Side-chain substitutions in a nanobody against McjB

The target is a protein containing the C-terminal domain of McjB, the microcin J25-processing protein. Its site combines helices, strands and loops, with hydrophobic side chains interspersed with arginines. All structures and binding outcomes here are computed predictions, not measurements.

Target sequence: MSAQVTLDERALLPWWRRAVALCAVFAARLLVRLPPGRLRRVLTRVCRGARPAGAESAARAREAVVAVSLRCAGPYCLQRSVATALLCRLSGQWPDWCTGVRTEPFRAHAWVEAEGVPVGEDAAGLRGFRVLLRVSASGRRAG

Starting nanobody: QVQLQESGGGLVQPGGSLRLSCAASGTDYSLWVVGWYRQAPGKERELVASIILEDRINYAESVEGRFTISRDNVKNTLYLQMNSLKPEDTAMYYCRDFLRESWGQGTQVTVSS

Backbone model:
């Protein structure tokens, strides 16, 4: 592995990709202030016309969000998941946006799924979660 | 980072009422999955009440009908209205934000004559 690739890993994103990811992060920061039902309605409107995201595209979006935002790299799963979905939307795609809970022990989490699989999540960590909110692309037909 | 600060505890006679508040600071966000726990001396923490998303509210059987949980997402504050208090309600009360897995410092509620 070359030293150049290692040193550039955090800077692998061109400046314009970083700028776009930051926009998604800021938009997500504003959106997560909404009550859950209103956020779900907003995201439902935003995802209209998008294709379902592929697993690799959703993973790259999530990685970009985490790379540009310490909040999204840390415990702010709601902002991270919304920013990831918004970034996918800018490329015409939408992952399933999910919020859910587990009862033993009681936990809550927000994440995205692509091709039926959670993106960037520890699979053992999501065991037992029941999805309470899901916003999915409607497929080929808008609205 | 999110900080939760409880207030409103105190000493009250049996049958009395208290209203606990839990203020979330350090971030701009809505409280989505939140709840109150209590811990009596020598006992484990127990979930007393929770709000899940917009309107899914749950109460422990021991407090149902007496306690009411609510939240104000403009002020980022969670409330617990406690009526008809009993000596067995004596405990340290904690609020929790389950999406961020954070706890407050707790506020003491003591019910005695």
């Amino acid at each position: 592995m070359s030293a150049q690739v290692t040193l550039d890993e955090r800077a692998l994103l061109p400046w314009w990709r970083r700028a776009v990811a930051l926009c998604a992060v800021f938009a997500a920061r504003l959106l997560v202030r909404l009550p859950p039902g209103r956020l779900r309605r907003v995201l439902t409107r935003v995802c209209r016309g998008a294709r379902p995201a592929g697993a690799e595209s959703a993973a790259r979006a999530r990685e970009a969000v985490v790379a540009v935002s310490l909040r999204c790299a840390g415990p702010y799963c709601l902002q991270r998941s919304v920013a990831t979905a918004l970034l996918c939307r800018l490329s015409g795609q939408w992952p399933d946006w999910c919020t859910g809970v587990r009862t033993e022990p009681f936990r809550a989490h927000a994440w995205v799924e692509a091709e039926g699989v959670p993106v960037g999540e520890d699979a053992a960590g999501l065991r037992g979660f029941r999805v309470l909110l899901r916003v999915s692309a409607s497929g080929r037909r808008a609205g | 980072q999110v900080q939760l600060q409880e207030s409103g505890g105190g000493l009250v006679q049996p049958g009395g009422s208290l209203r606990l508040s839990c203020a979330a600071s350090g971030t701009d966000y809505s409280l989505w999955v939140v709840g109150w726990y209590r811990q009596a001396p020598g006992k484990e923490r127990e979930l007393v009440a929770s709000i899940i998303l917009e309107d899914r509210i749950n109460y422990a059987e021991s407090v149902e009908g007496r306690f009411t949980i609510s939240r104000d997402n403009v002020k980022n504050t969670l409330y617990l209205q406690m009526n008809s208090l009993k000596p067995e309600d004596t405990a340290m009360y904690y609020c929790r934000d389950f999406l961020r897995e954070s706890w407050g410092q707790g506020t003491q509620v003591t019910v005695s004559s």

Numbering is sequential along each chain and follows no antibody scheme. In the starting model, binder Trp32 in CDR1 lies among target Pro35, Pro36, Leu39 and Leu78. CDR2 reaches target Phe106, Leu132 and Leu133, and CDR3 runs along target residues 106 to 109. Each mutant is built on and compared with the reference, the best design so far. All substitutions are in the binder.

1. Asp28 to Asn, Ser30 to Asn and Phe98 to Leu give predicted binding indistinguishable from that of the starting reference. Asn30 touches target Pro35 but lacks the serine's hydrogen bonds to the target backbone, and Asn28 only grazes target Arg33. Leu98 keeps target Phe106 and adds Arg107, so gains may offset losses. The reference stays.

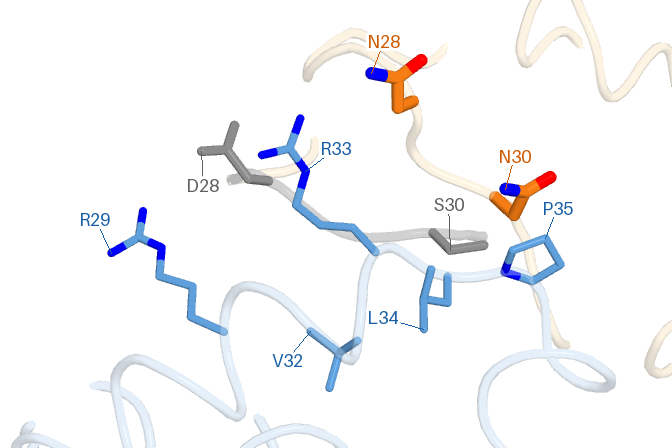
Ser30 to Asn and Asp28 to Asn, old side chains gray and new ones orange, with target Arg33, Leu34 and Pro35 in blue. Each close-up shows one of several predicted models, with close polar atoms joined by dashes; the description keeps to bonds found in a majority of the models.

2. Applied together, Ser30 to Asp, Leu53 to Asn and Phe98 to Tyr are predicted to be highly detrimental to binding. The mutant cannot be placed reliably on the target. Leu53 normally rests on target Pro36, Leu132 and Leu133, a nonpolar patch that plausibly suits asparagine poorly, although any of the three could be responsible.

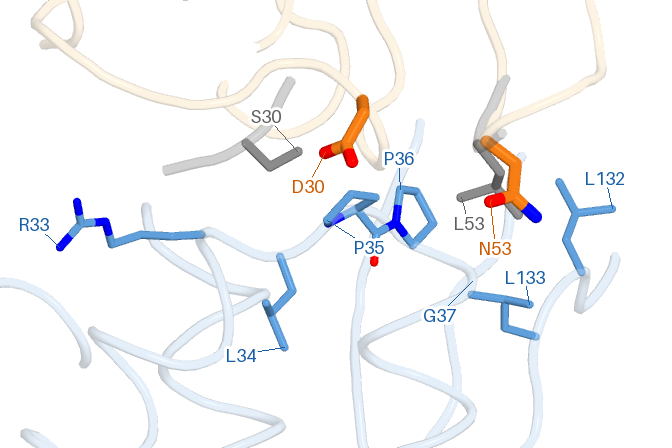
Ser30 to Asp and Leu53 to Asn, overlaid on the reference pose near target Arg33, Pro36 and Leu132.

3. I read Ser30 to Thr, Leu99 to Lys and Glu101 to Asp as a large predicted loss for binding. No dependable complex emerges. Lysine brings positive charge where leucine lies against target Ala108 and His109, and the shorter aspartate may strain the salt bridge to target Arg107.

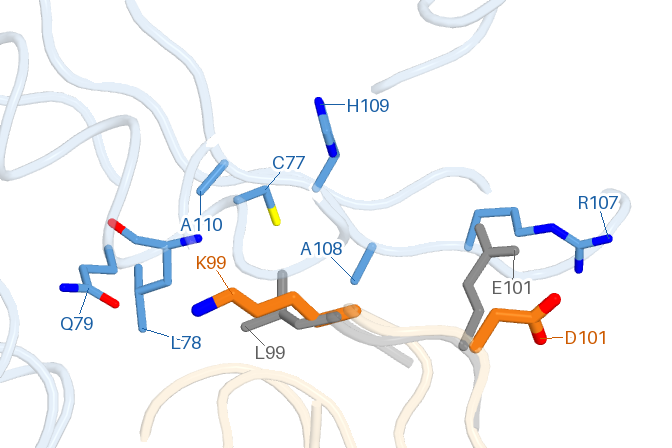
Leu99 to Lys and Glu101 to Asp, overlaid on the reference pose near target Arg107, Ala108 and His109.

4. With Phe98 to Met, the modelled hold on the target is firmer than the reference's. This CDR3 residue keeps target Phe106, adds Arg107 and forms a backbone-to-backbone hydrogen bond with Ala108. The flexible methionine may let the two main chains approach. Binder Ser50 also reaches target Phe106, while Trp32 loses its hydrogen bond to target Leu34. Met98 is carried forward.

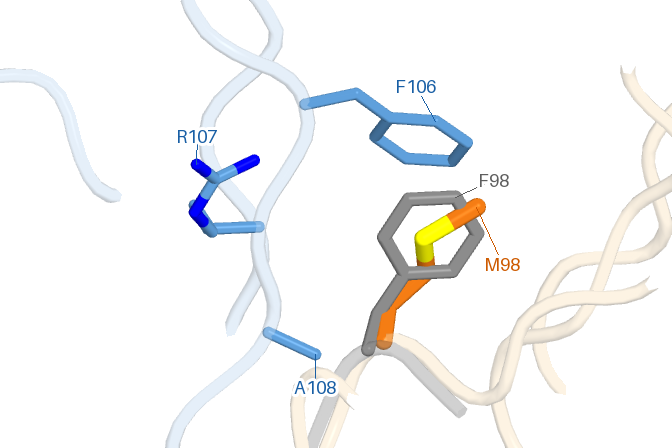
Phe98 to Met beside target Phe106, Arg107 and Ala108.

5. Predicted affinity for Tyr29 to Ile, Leu53 to Pro and Leu99 to Val: a steep decline from the reference. The binding geometry is unresolved. All three original residues pack against the target, Tyr29 on its Val32 and Leu78. Smaller replacements may leave gaps, and proline may distort CDR2.

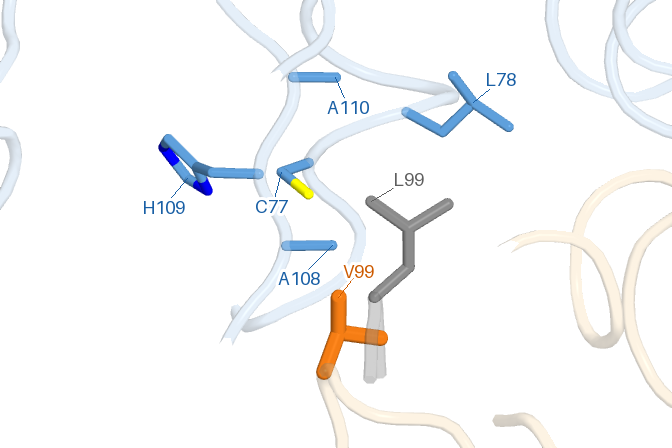
Leu99 to Val, overlaid on the reference pose near target Leu78, Ala108 and His109.

6. The Trp32 to Glu mutant is set against the reference, and its computed binding is far inferior. The tryptophan touches target Pro36, Leu39, Leu78, Trp97, Thr99 and Leu133, whereas the mutant finds no convincing placement. Removing a large ring and offering a carboxylate to this mostly hydrophobic pocket probably costs both packing and desolvation.

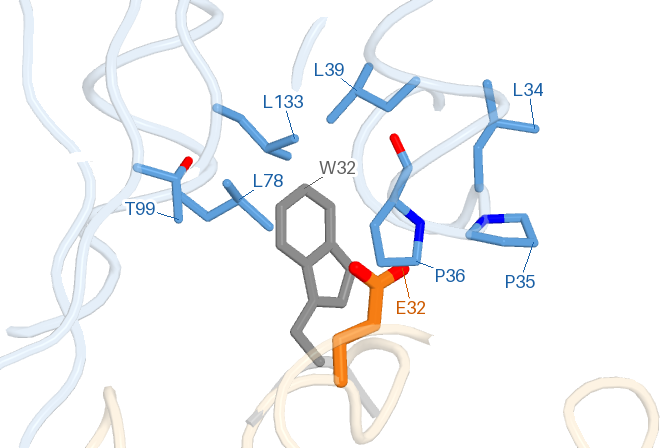
Trp32 to Glu, overlaid on the reference pose among target Pro36, Leu39 and Leu78.

7. Ser30 to Thr, Leu53 to Phe and Arg100 to Ile are together predicted to benefit binding. Phe53 keeps the leucine's contacts and adds target Thr99. Ile100 settles on target Tyr76, whereas Arg100 has no lasting partner in the reference. Position 30 loses its hydrogen bond to target Leu34, and Met98 its bond to target Ala108, but Trp32 regains its own. Added nonpolar packing may explain the gain, though no single substitution can be credited. All three enter the reference.

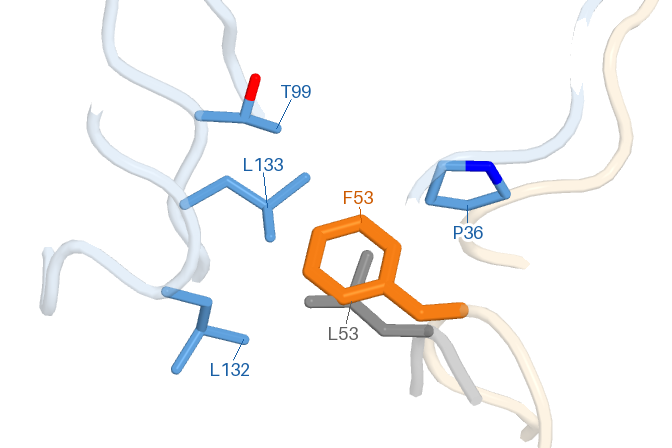
Leu53 to Phe beside target Pro36, Thr99, Leu132 and Leu133.

8. As I see it, Thr30 to Asn, Phe53 to Leu and Glu54 to Asp are a non-event for predicted binding. Leu53 gives up target Thr99, Asn30 hydrogen-bonds to the backbone of target Arg33, and Asp54 preserves the glutamate's contacts with target Pro36 and Gly37. Leucine seems adequate at 53, at least in this company. The reference is unchanged.

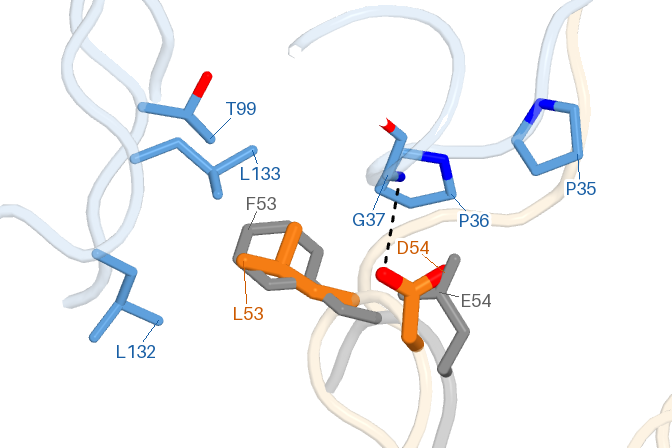
Phe53 to Leu and Glu54 to Asp beside target Pro36, Gly37 and Leu133.

9. With Thr30 to Asp, Trp32 to Met and Ile52 to Met, the predicted hold is far looser. No trustworthy complex is available to inspect. Methionine is hydrophobic but cannot reproduce the tryptophan's broad ring or its side-chain hydrogen-bond donor. Disturbing the fit of Ile52 on target Val101 and Phe106 could also matter, as could the new charge at 30.

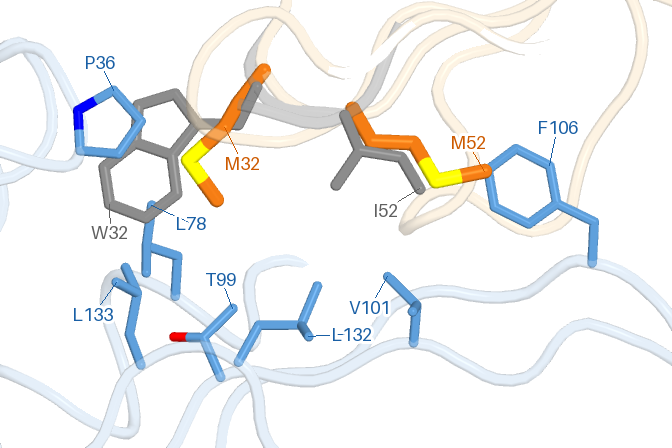
Trp32 to Met and Ile52 to Met, overlaid on the reference pose near target Pro36, Leu78 and Phe106.

10. Expected affinity for Val34 to Asn, Ile52 to Asn and Arg56 to Gln: far below the reference. The mutant's position on the target is uncertain. In the reference, Ile52 covers target Val101 and Phe106, Val34 skims that same ring, and Arg56 leans on target Leu132. Polar amides are probably poor partners for this greasy surface.

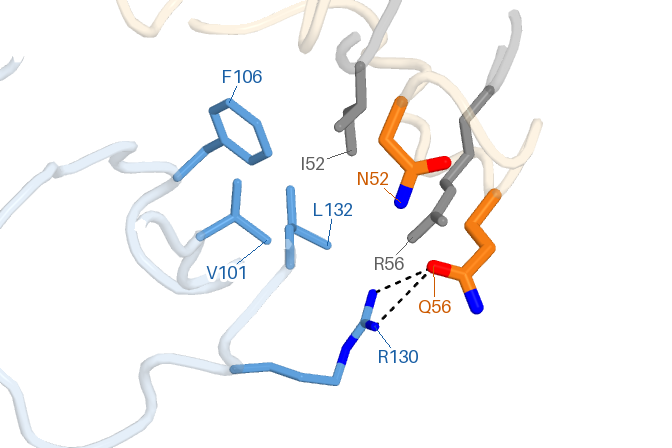
Ile52 to Asn and Arg56 to Gln with target Val101, Phe106, Arg130 and Leu132.

11. Set against the reference, the mutant with Asp28 to Gln, Phe53 to Asp and Ile100 to Leu shows greatly inferior predicted binding. Gln28 exchanges salt bridges with target Arg29 and Arg71 for a hydrogen bond to Arg33. Asp53 hardly reaches the hydrophobic patch, and Leu100 does not hold target Tyr76. Each CDR gives something up, so the cost may be shared.

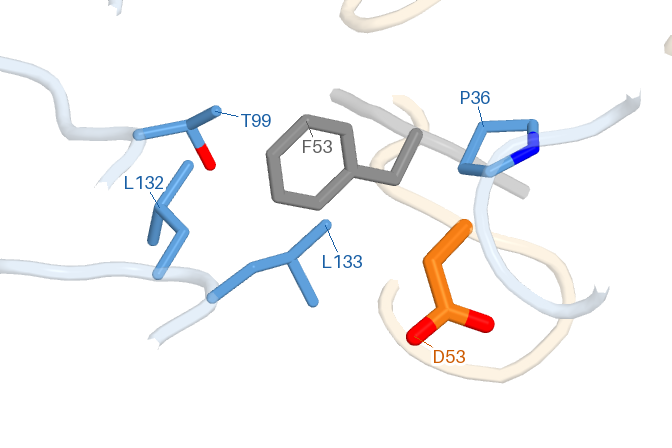
Phe53 to Asp with target Pro36, Thr99, Leu132 and Leu133.

12. Trp32 to Phe, Phe53 to Asp and Met98 to Val are predicted to harm binding severely. No reliable arrangement results. Phe32 is smaller than tryptophan and lacks its ring NH, Asp53 again offers charge to a nonpolar patch, and branched Val98 may fit poorly by target Phe106. Whether Phe32 alone is tolerable remains open.

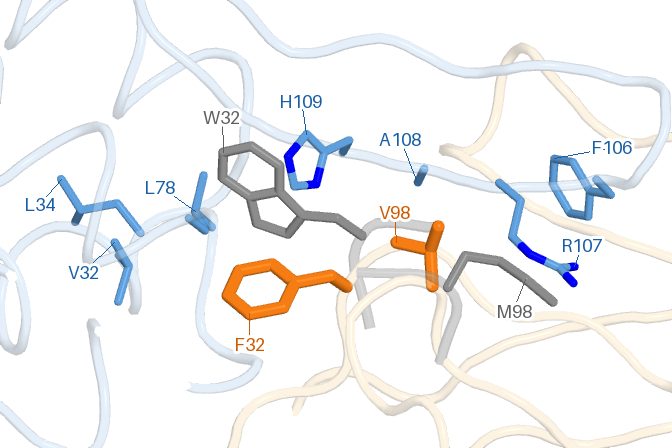
Trp32 to Phe and Met98 to Val, overlaid on the reference pose near target Leu34, Leu78 and Phe106.

13. I take Val34 to Ala, Ile57 to Leu and Leu99 to Tyr as a gain for modelled binding. Tyr99 retains target Ala108 and His109, extends to Cys77 and Leu78, and hydrogen-bonds to target Thr99. Binder Met98 also recovers its backbone bond to target Ala108. Positions 34 and 57 make little or no contact before or after, so tyrosine is the likeliest contributor, though it is not tested alone. All three are kept.

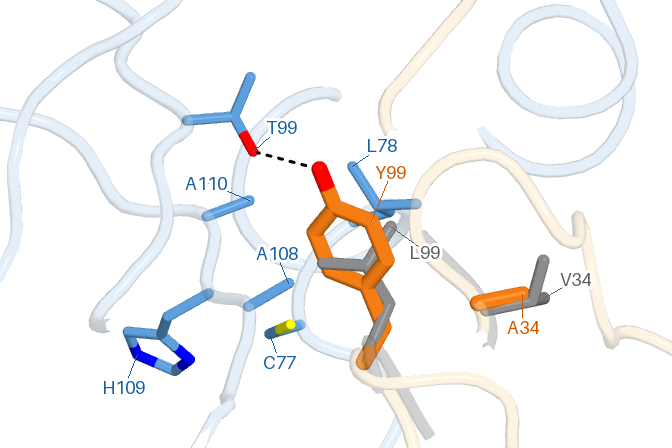
Leu99 to Tyr and Val34 to Ala with target Cys77, Leu78, Thr99 and His109.

14. Judged against the reference, Val33 to Phe, Ile52 to Phe and Arg96 to Glu give a much looser predicted hold. Phe33 loses target Phe106 and picks up Leu132, while Phe52 keeps the isoleucine's partners. Binder Ser50 also leaves target Phe106, suggesting that two new rings crowd this area. Glu96 removes a like-charge pairing with target Arg107 but scarcely contacts it.

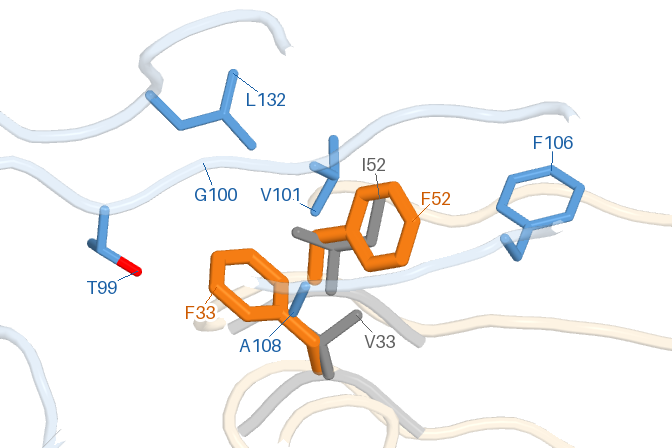
Val33 to Phe and Ile52 to Phe beside target Val101, Phe106 and Leu132.

15. Computed affinity for Val33 to Ile, Ser50 to Thr and Ile52 to Arg: a sharp drop from the reference. Ile33 and Thr50 keep their partners, but Arg52 loses target Val101, and framework Leu47 leaves target Phe106. These modest changes do not fully explain the drop. Placing a charge against nonpolar surface may contribute.

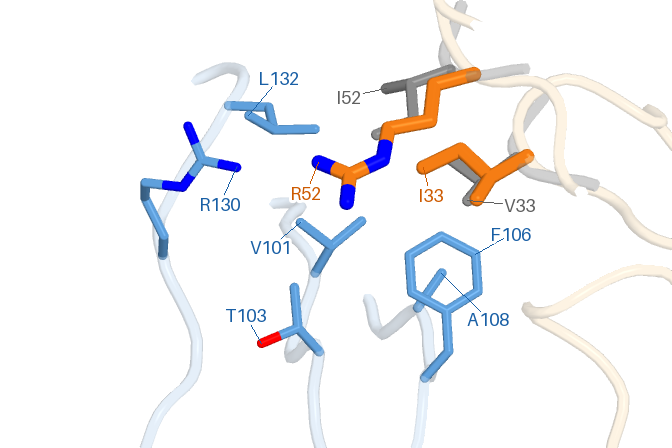
Val33 to Ile and Ile52 to Arg near target Val101, Phe106 and Arg130.

16. The Tyr99 to Phe mutant is compared with the reference, and its predicted binding is inferior. The ring still meets target Cys77, Leu78, Ala108 and His109, but the hydrogen bond to target Thr99 disappears. A new bond from binder Thr27 to target Arg29 does not compensate. Since only the hydroxyl is removed, its bond probably matters, and Tyr99 stays.

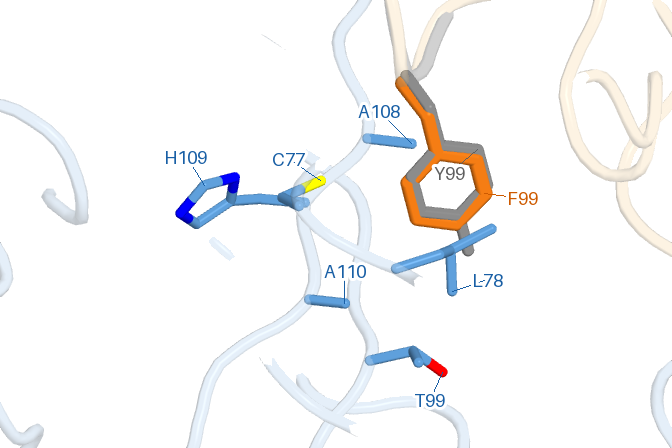
Tyr99 to Phe beside target Cys77, Leu78, Thr99 and His109.

The best design is mutant 13, predicted to bind far better than the start, with a confidently modelled interface. It carries Ser30 to Thr, Val34 to Ala, Leu53 to Phe, Ile57 to Leu, Phe98 to Met, Leu99 to Tyr and Arg100 to Ile.

Final sequence: QVQLQESGGGLVQPGGSLRLSCAASGTDYTLWVAGWYRQAPGKERELVASIIFEDRLNYAESVEGRFTISRDNVKNTLYLQMNSLKPEDTAMYYCRDMYIESWGQGTQVTVSS

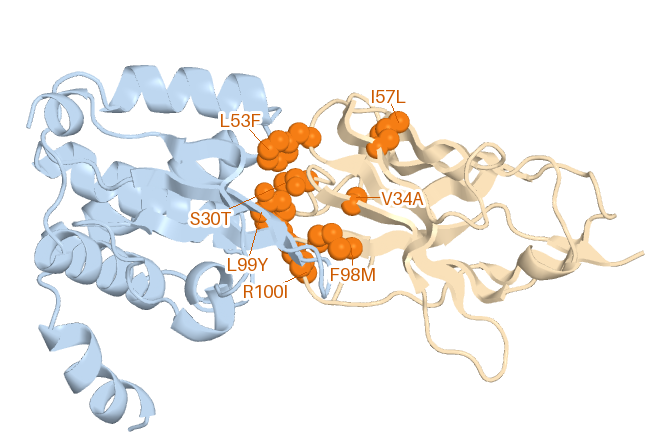
The final complex, with the target pale blue, the binder pale orange and the side chains that differ from the start as orange spheres.

The predictions favor a closely fitted hydrophobic interface with a few well-placed polar bonds. Single substitutions support three binder residues: Trp32 in the pocket by target Pro36, Leu39 and Leu78; flexible Met98 along target Phe106 to Ala108; and Tyr99, whose hydroxyl reaches target Thr99.

Combined substitutions suggest, less firmly, compact Val33 and Ile52 around target Phe106, Phe or Leu at 53 against target Leu132 and Leu133, and Ile100 on target Tyr76. Acidic side chains appear to suit positions facing arginines, with binder Asp28 pairing with target Arg29 and Arg71, and binder Glu101 with target Arg107. Binder position 30 accommodates Ser, Thr or Asn. The predictions disfavor a charge in place of Trp32 and the loss of the Tyr99 hydroxyl, as well as combinations that put polar or charged residues at 52 or 53, or bulky rings at both 33 and 52.